# Nanobody variants against glycine cleavage system H protein

The target is a bacterial glycine cleavage system H protein.

Target sequence: MKPENYLFAESHEWANVADEGGDKVATVGISAHAVEALTDLVYMDLPDVGDTVTAGESFGEVESVKATSDMFSPVDGEIIAVNTDLPDNLETLNDDPYAAGWIIKVKLSSEDSLSKLMDFETYEKQCSE

Starting nanobody, numbered sequentially along the chain: QLQLVESGGGLVQAGGSMRLSCAASGTFSVRSMGWHRQAPGKQRELVARISRFRTKYDDSVKGRFTISRDNTKNTVYLQMNSLKVEDTAVYYCAARAIYEEGGRRKAGTYWGQGTQVTVSS

Structure prediction before any mutation:
């Protein structure tokens, strides 16, 4: 699957924003490039439903055989869903980072942060060597 | 190896309080710690877990139990208030930690030997 309509942070998180019942909801994950760079994932720590996220601040962490990396929120809002099965099924990120590999869903408190994100074409250009 | 040492169990009357502690020792990098319990004839179940980004409670203990962690001592505490007879169980400390094997990072789950909590009516 190609995330042609997703928005991307320089730190490799993506946001897919949709209208849900009058609210703007962002689904958030990490890109295929981030997963590839981390290699074999061994640990993930996620926040809870009801927690607040702020654009540019950490909302969780992921660890691989090589390194530890924080995940930074691309958006501002309240977490309304968390992919709680993902820490026990980290291979999902390798297989499907843009769909089944979703991490959190955020009910946006503001859209101001979206203007700082890249579209897919721009993000892919920066990640290609 | 990571070793987990529980303390604080025992006998308490219903409505009472008890505090469990669990200290992790070793050269491992501890990421999360928590408590599970196993009542007679039942499966071991999560009670509470604490990590950098998350604190989780089983619904049956929300509002009565509080988990906390001393990051400088790799020690986790479970404050149990308003205890009920159905809280009677062996309570096990658990930790998720990162270690290195052959230059590669790996994660493992480690368990204490358990401490008995008995709540009498």
């Amino acid at each position: 699957m190609k995330p042609e309509n997703y928005l991307f942070a320089e730190s490799h998180e993506w946001a897919n924003v949709a209208d849900e019942g009058g609210d703007k909801v962002a689904t958030v994950g990490i890109s295929a490039h981030a997963v590839e760079a981390l290699t074999d994932l061994v640990y993930m720590d996620l926040p809870d439903v009801g927690d607040t996220v702020t654009a540019g601040e950490s909302f969780g962490e992921v660890e691989s055989v090589k390194a530890t990396s924080d995940m930074f929120s691309p958006v501002d809002g309240e977490i309304i869903a968390v992919n709680t099965d993902l820490p026990d099924n980290l291979e999902t990120l390798n297989d499907d980072p843009y769909a089944a590999g979703w991490i959190i869903k955020v009910k946006l408190s503001s859209e101001d942060s979206l203007s700082k994100l890249m579209d897919f074409e721009t993000y892919e250009k920066q990640c290609s060597e | 190896q990571l070793q987990l040492v529980e303390s604080g169990g025992g006998l308490v009357q219903a409505g009472g309080s008890m505090r469990l502690s669990c200290a992790a020792s070793g050269t491992f990098s501890v990421r999360s710690m928590g408590w599970h319990r196993q009542a007679p004839g039942k499966q071991r179940e999560l009670v509470a877990r604490i990590s950098r980004f998350r604190t989780k409670y089983d619904d049956s203990v929300k509002g009565r139990f509080t988990i906390s962690r001393d990051n400088t001592k790799n020690t986790v505490y479970l404050q149990m208030n308003s205890l009920k007879v159905e809280d009677t169980a062996v309570y096990y400390c658990a930790a998720r930690a990162i270690y290195e094997e052959g230059g590669r990072r790996k994660a493992g789950t480690y368990w204490g030997q358990g401490t008995q909590v008995t709540v009498s009516s």

Every structure and binding effect described here is a computational prediction, not a measurement.

## Across the CDR loops

The first variant changes the binder from R to W at position 31 and from I to L at position 98. Calculations indicate that the pair disfavors complex formation relative to the starting design. Binder R31, in CDR1, rests against target Y43 and E63 and forms a salt bridge with the latter, which binder I98 in CDR3 also touches. The variant cannot be placed reliably on the target. Tryptophan's lack of charge may be the cost, but neither mutation is tested alone.

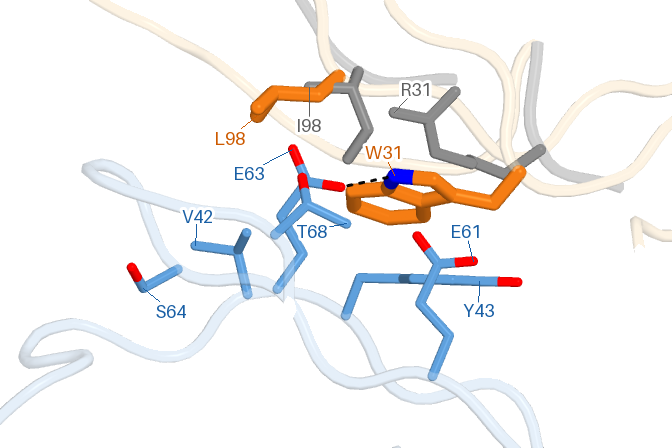
R to W at position 31 and I to L at position 98 near target Y43 and E63, with old side chains gray, new ones orange and target residues blue. The close-ups each come from a single predicted structure, whose polar contacts are dashed; a bond that most other predictions lack is treated as absent in the text.

Next is S to G at position 51, in CDR2. Predicted effect: unfavorable for binding. Binder S51 hydrogen-bonds to target D45, and with glycine the model finds no dependable complex. Glycine removes the hydroxyl and makes the backbone more flexible, and either could unsettle this part of the loop.

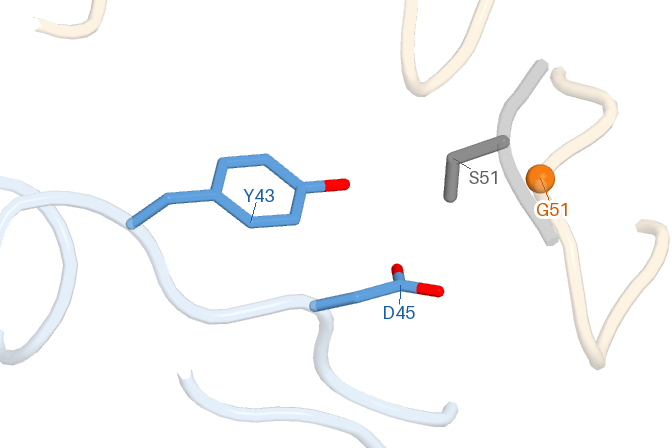
S to G at position 51, beside target Y43 and D45.

In the model, combining I to K at position 98 with R to D at position 104 appears to impair binding. In the running best, I98 lies against target E63, while R104 pairs with target D40 and touches V65. The new contacts are uncertain. Aspartate would bring a negative charge toward target D40, a plausible penalty, though the lysine may also contribute.

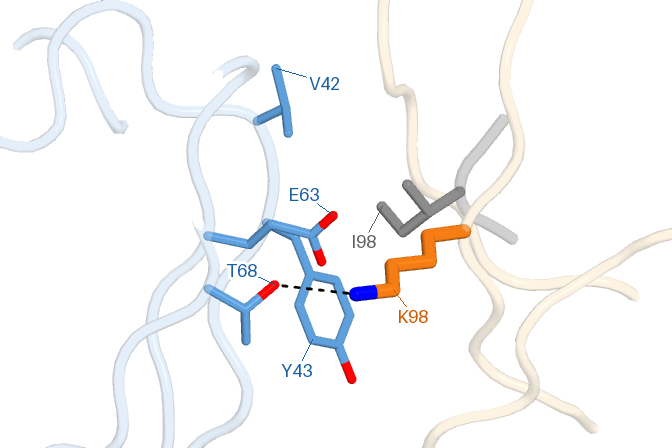
I to K at position 98, with target V42, Y43, E63 and T68.

With S to K at position 51 and A to S at position 107, predicted affinity goes down. Lysine puts a long side chain where a short one bonds to target D45, and serine adds a polar group where binder A107 meets the hydrophobic target V42. No convincing bound arrangement emerges, so the two effects cannot be separated. Offering a positive charge to a nearby acid is evidently not enough in this pairing.

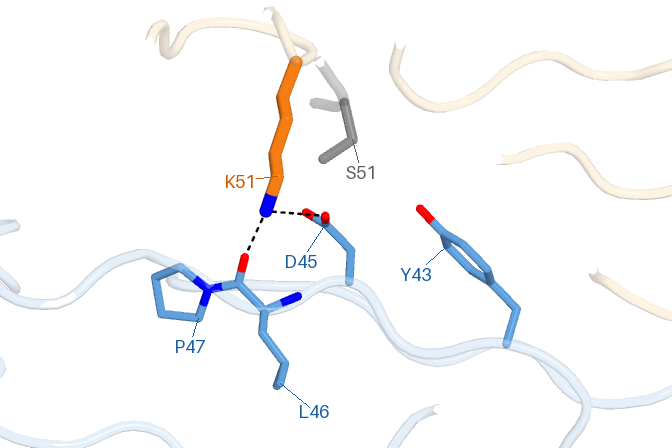
S to K at position 51, near target Y43, D45, L46 and P47.

## The CDR3 arginines and CDR1

This variant carries R to L at position 96 and R to L at position 105. Calculations indicate that together they disfavor complex formation. Binder R96 leans on target Y43. Binder R105 does much more: it forms a salt bridge with target E63, hydrogen-bonds to T68, lies along V65 and A67, and makes a backbone hydrogen bond with V65. With both leucines present, the binder's placement is unresolved.

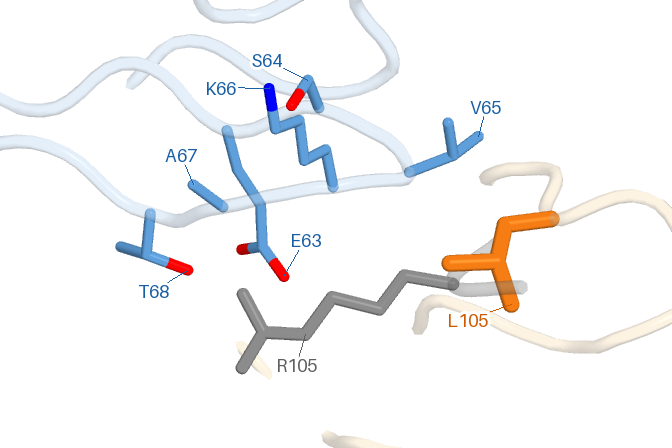
R to L at position 105, alongside target E63 through T68.

R to L at position 105 now comes alone. Predicted effect: unfavorable for binding. Again there is no trustworthy complex, probably because leucine can supply neither the charge for target E63 nor a side-chain hydrogen bond. This mutation is sufficient for a loss, so the previous variant says little about leucine at position 96. The starting design is still the running best.

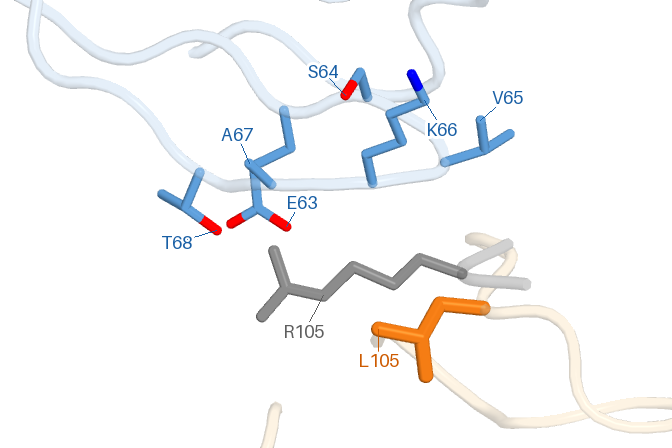
R to L at position 105, laid onto the earlier design's pose beside target E63, V65, A67 and T68.

S to A at position 32, together with R to I at position 96, appears to improve predicted binding greatly. This variant becomes the running best, and both mutations carry forward. The contacts do not explain the gain: binder residue 32 only grazes target Y43 before and after, and I96 sits against that tyrosine as R96 did. Less polar side chains may suit the aromatic ring or support the loops better, but neither mutation can take the credit alone.

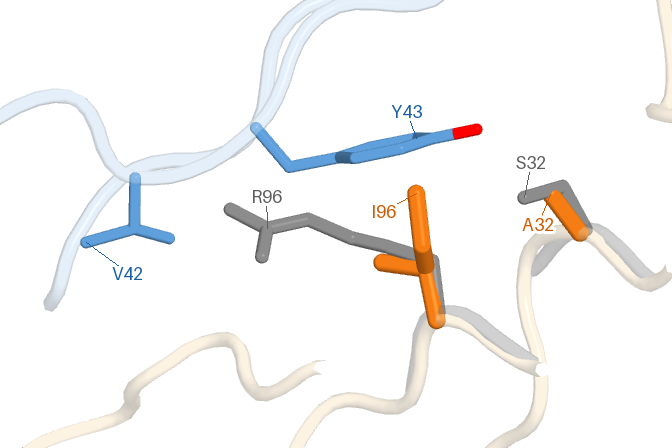
R to I at position 96 and S to A at position 32, with target V42 and Y43.

## Around CDR2

With F to V at position 53 and R to E at position 105, predicted affinity falls sharply from the running best. Binder F53 spreads across target D45 and the stretch from S58 to E61, and makes a backbone hydrogen bond to D45. The variant has no reliable bound structure. Valine probably covers less of that surface, while glutamate would face the like charge of target E63, so either could account for the drop.

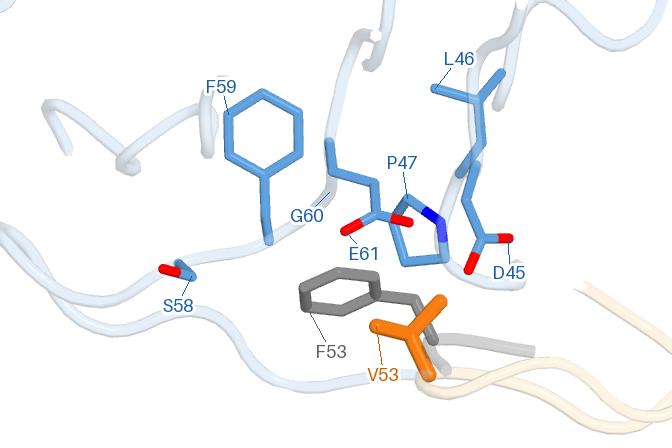
F to V at position 53, overlaid on the earlier design's pose with target D45 and S58 through E61.

Next is R to S at position 54. Predicted effect: strongly favorable for binding, and S54 joins the running best. Binder R54 touches target D48 and forms a salt bridge with it. Serine replaces these with a hydrogen bond, and its neighbors now engage the same aspartate, binder T55 through a backbone hydrogen bond and K56 through a salt bridge. The likely reading is that a small polar residue lets the loop gather around target D48, with the lysine taking over the charge pairing.

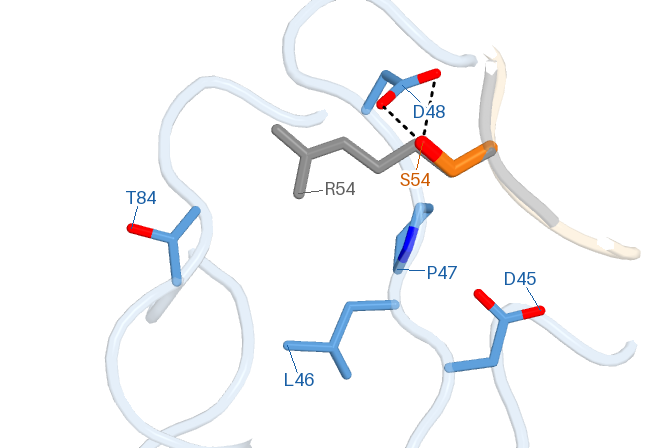
R to S at position 54, near target D45, L46, P47 and D48.

For F to I at position 53, the computed effect is strongly unfavorable for binding. Isoleucine touches target D45, L46 and G60 but no longer reaches S58, F59 or E61. Binder S54 shifts toward target L46 and P47, both S54 and K56 release target D48, and binder R52 loses its backbone hydrogen bond to target D45. Hydrophobicity alone seems insufficient here, since the broad ring may also hold the surrounding loop in register.

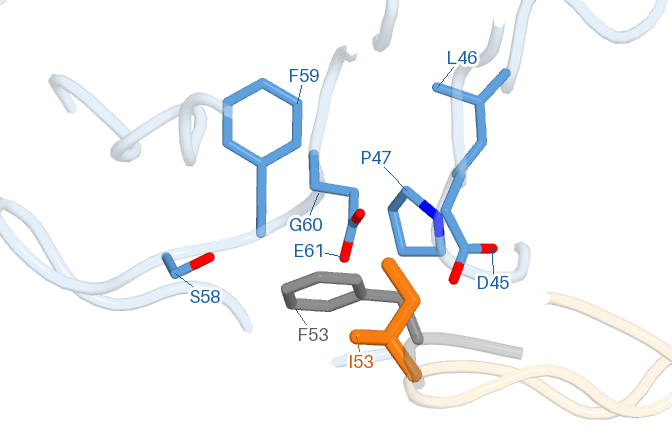
F to I at position 53, with target D45, L46 and S58 through E61.

In the calculations, S to P at position 54 appears to impair binding severely. Serine's hydrogen bond to target D48 is unavailable to proline, which has neither a hydroxyl nor a backbone NH. Its ring may also distort the loop, although the modelled complex is too uncertain to show this. Simply being smaller than arginine does not suffice.

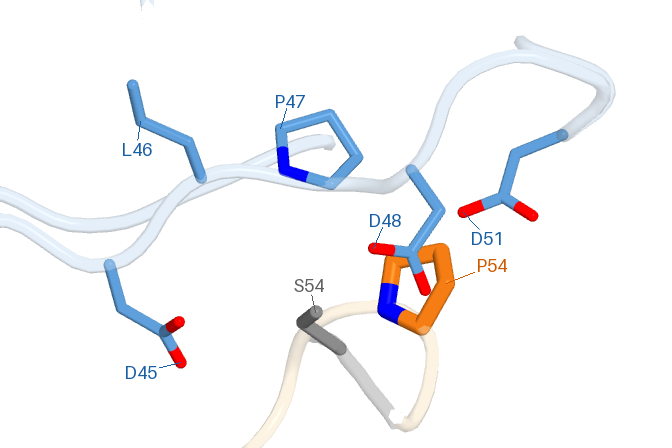
S to P at position 54, superimposed on the earlier design's pose near target P47, D48 and D51.

For the variant with S to E at position 54 and I to L at position 98, predicted affinity goes far down. Binder E54 puts a negative charge close to target D48, and the salt bridge from binder K56 disappears. Binder L98 still touches target E63, while R31 stops nestling against that residue and R105 gains a hydrogen bond to the backbone of target A67. Charge repulsion is the most direct explanation, but the leucine may share responsibility.

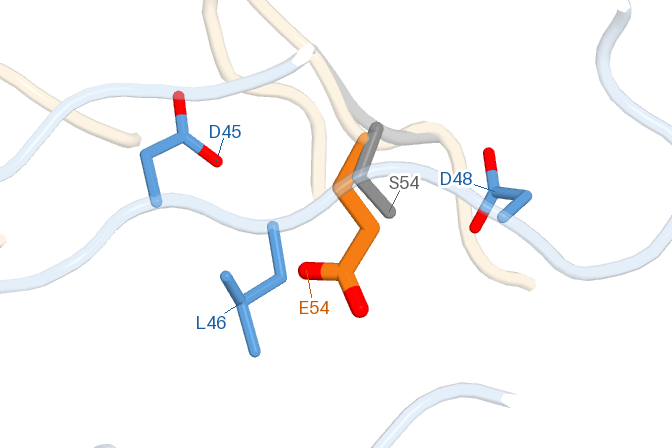
S to E at position 54, beside target D45, L46 and D48.

The next variant has S to H at position 51 and A to M at position 107. Calculations indicate that this strongly disfavors complex formation. Binder H51 still touches target D45 but hydrogen-bonds to Y43 instead, and binder M107 meets target Y43 where alanine met V42. Binder S54 turns to target D45 and the L46 backbone, S54 and K56 lose target D48, and binder R31 fits less closely against target E63. Added bulk at one or both positions may push the loops out of alignment.

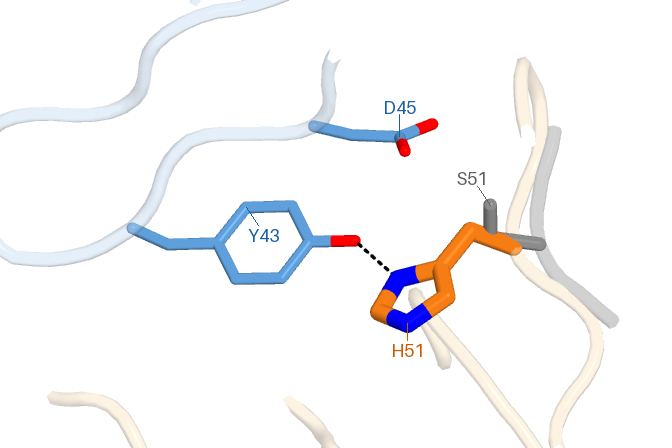
S to H at position 51, with target Y43 and D45.

## CDR3 and the target loop around V65

R to L at position 104 comes with R to I at position 105. Predicted effect: unfavorable for binding. Binder L104 makes no lasting contact, giving up target D40 and V65. Binder I105 keeps only a contact with target V65, without the arginine's salt bridge to E63 or its hydrogen bonds to S64, V65 and T68. As with leucine at position 105, a hydrophobic side chain seems unable to replace that polar network.

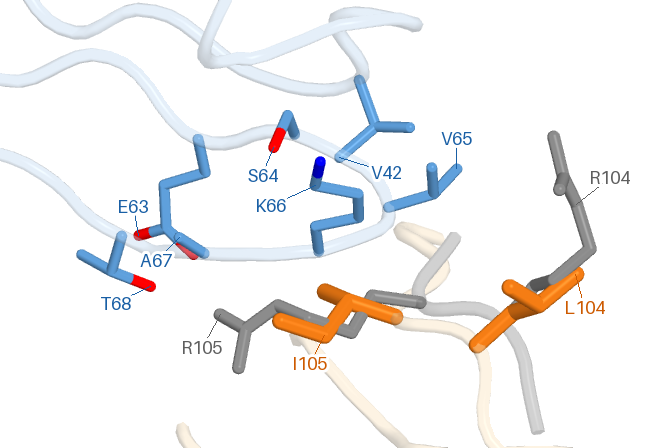
R to I at position 105 and R to L at position 104, with target E63 through T68.

R to K at position 104, with G to A at position 108, appears to have essentially no effect on predicted binding, and the running best stays as it is. Binder K104 keeps the contact with target V65 but lacks the salt bridge to D40. Binder residue 108 has no persistent target contact in either form. The bridge may therefore be dispensable when a long, positive side chain remains, unless the alanine offsets its loss.

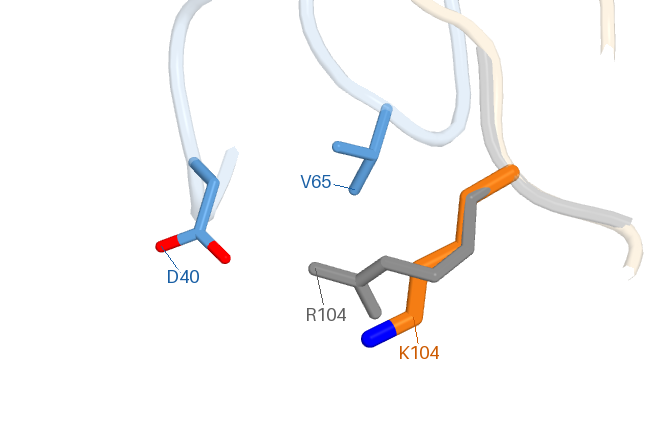
R to K at position 104, with target D40 and V65.

## The whole interface

The best design overall carries S to A at position 32, R to S at position 54 and R to I at position 96. Its predicted binding is far better than that of the starting design, and its interface is modelled with confidence.

Final sequence: QLQLVESGGGLVQAGGSMRLSCAASGTFSVRAMGWHRQAPGKQRELVARISRFSTKYDDSVKGRFTISRDNTKNTVYLQMNSLKVEDTAVYYCAAIAIYEEGGRRKAGTYWGQGTQVTVSS

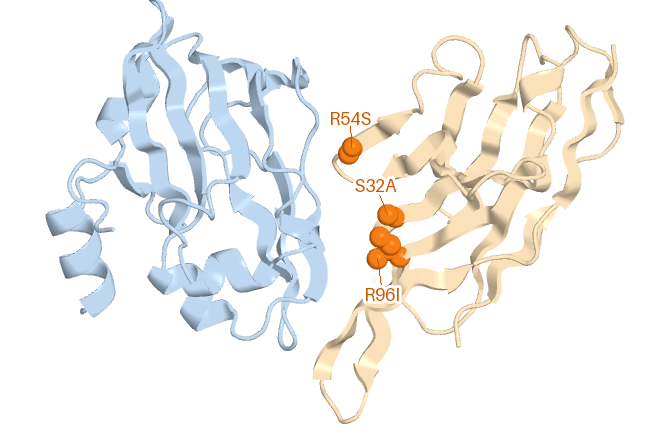
The final complex, with the target pale blue, the binder pale orange and the side chains that differ from the start as orange spheres.

The predictions favor a binder that meets this acidic surface with well-placed positive charges and hydrogen bonds. In CDR2, they favor aromatic F53 over target S58 to E61, flanked by small polar residues: S51 for target D45 and S54 for target D48. Binder R52 pairs with target E61 and D70, and K56 with target D48, though neither is varied here.

In CDR3, they favor R105 along target E63 to T68, with R31 from CDR1 and I98 also meeting target E63. Position 104 seems to accept arginine or lysine. Near target V42 and Y43, the preference is for nonpolar binder residues: A32 and I96 as a pair, with A107 retained.

The predictions argue against glycine at position 51, a branched aliphatic residue at 53, arginine or proline at 54, and a hydrophobic replacement at 105. Less directly, the paired mutations caution against bulk at 51 or 107, and against acidic side chains at 54, 104 or 105, where they would face the target's own negative charges.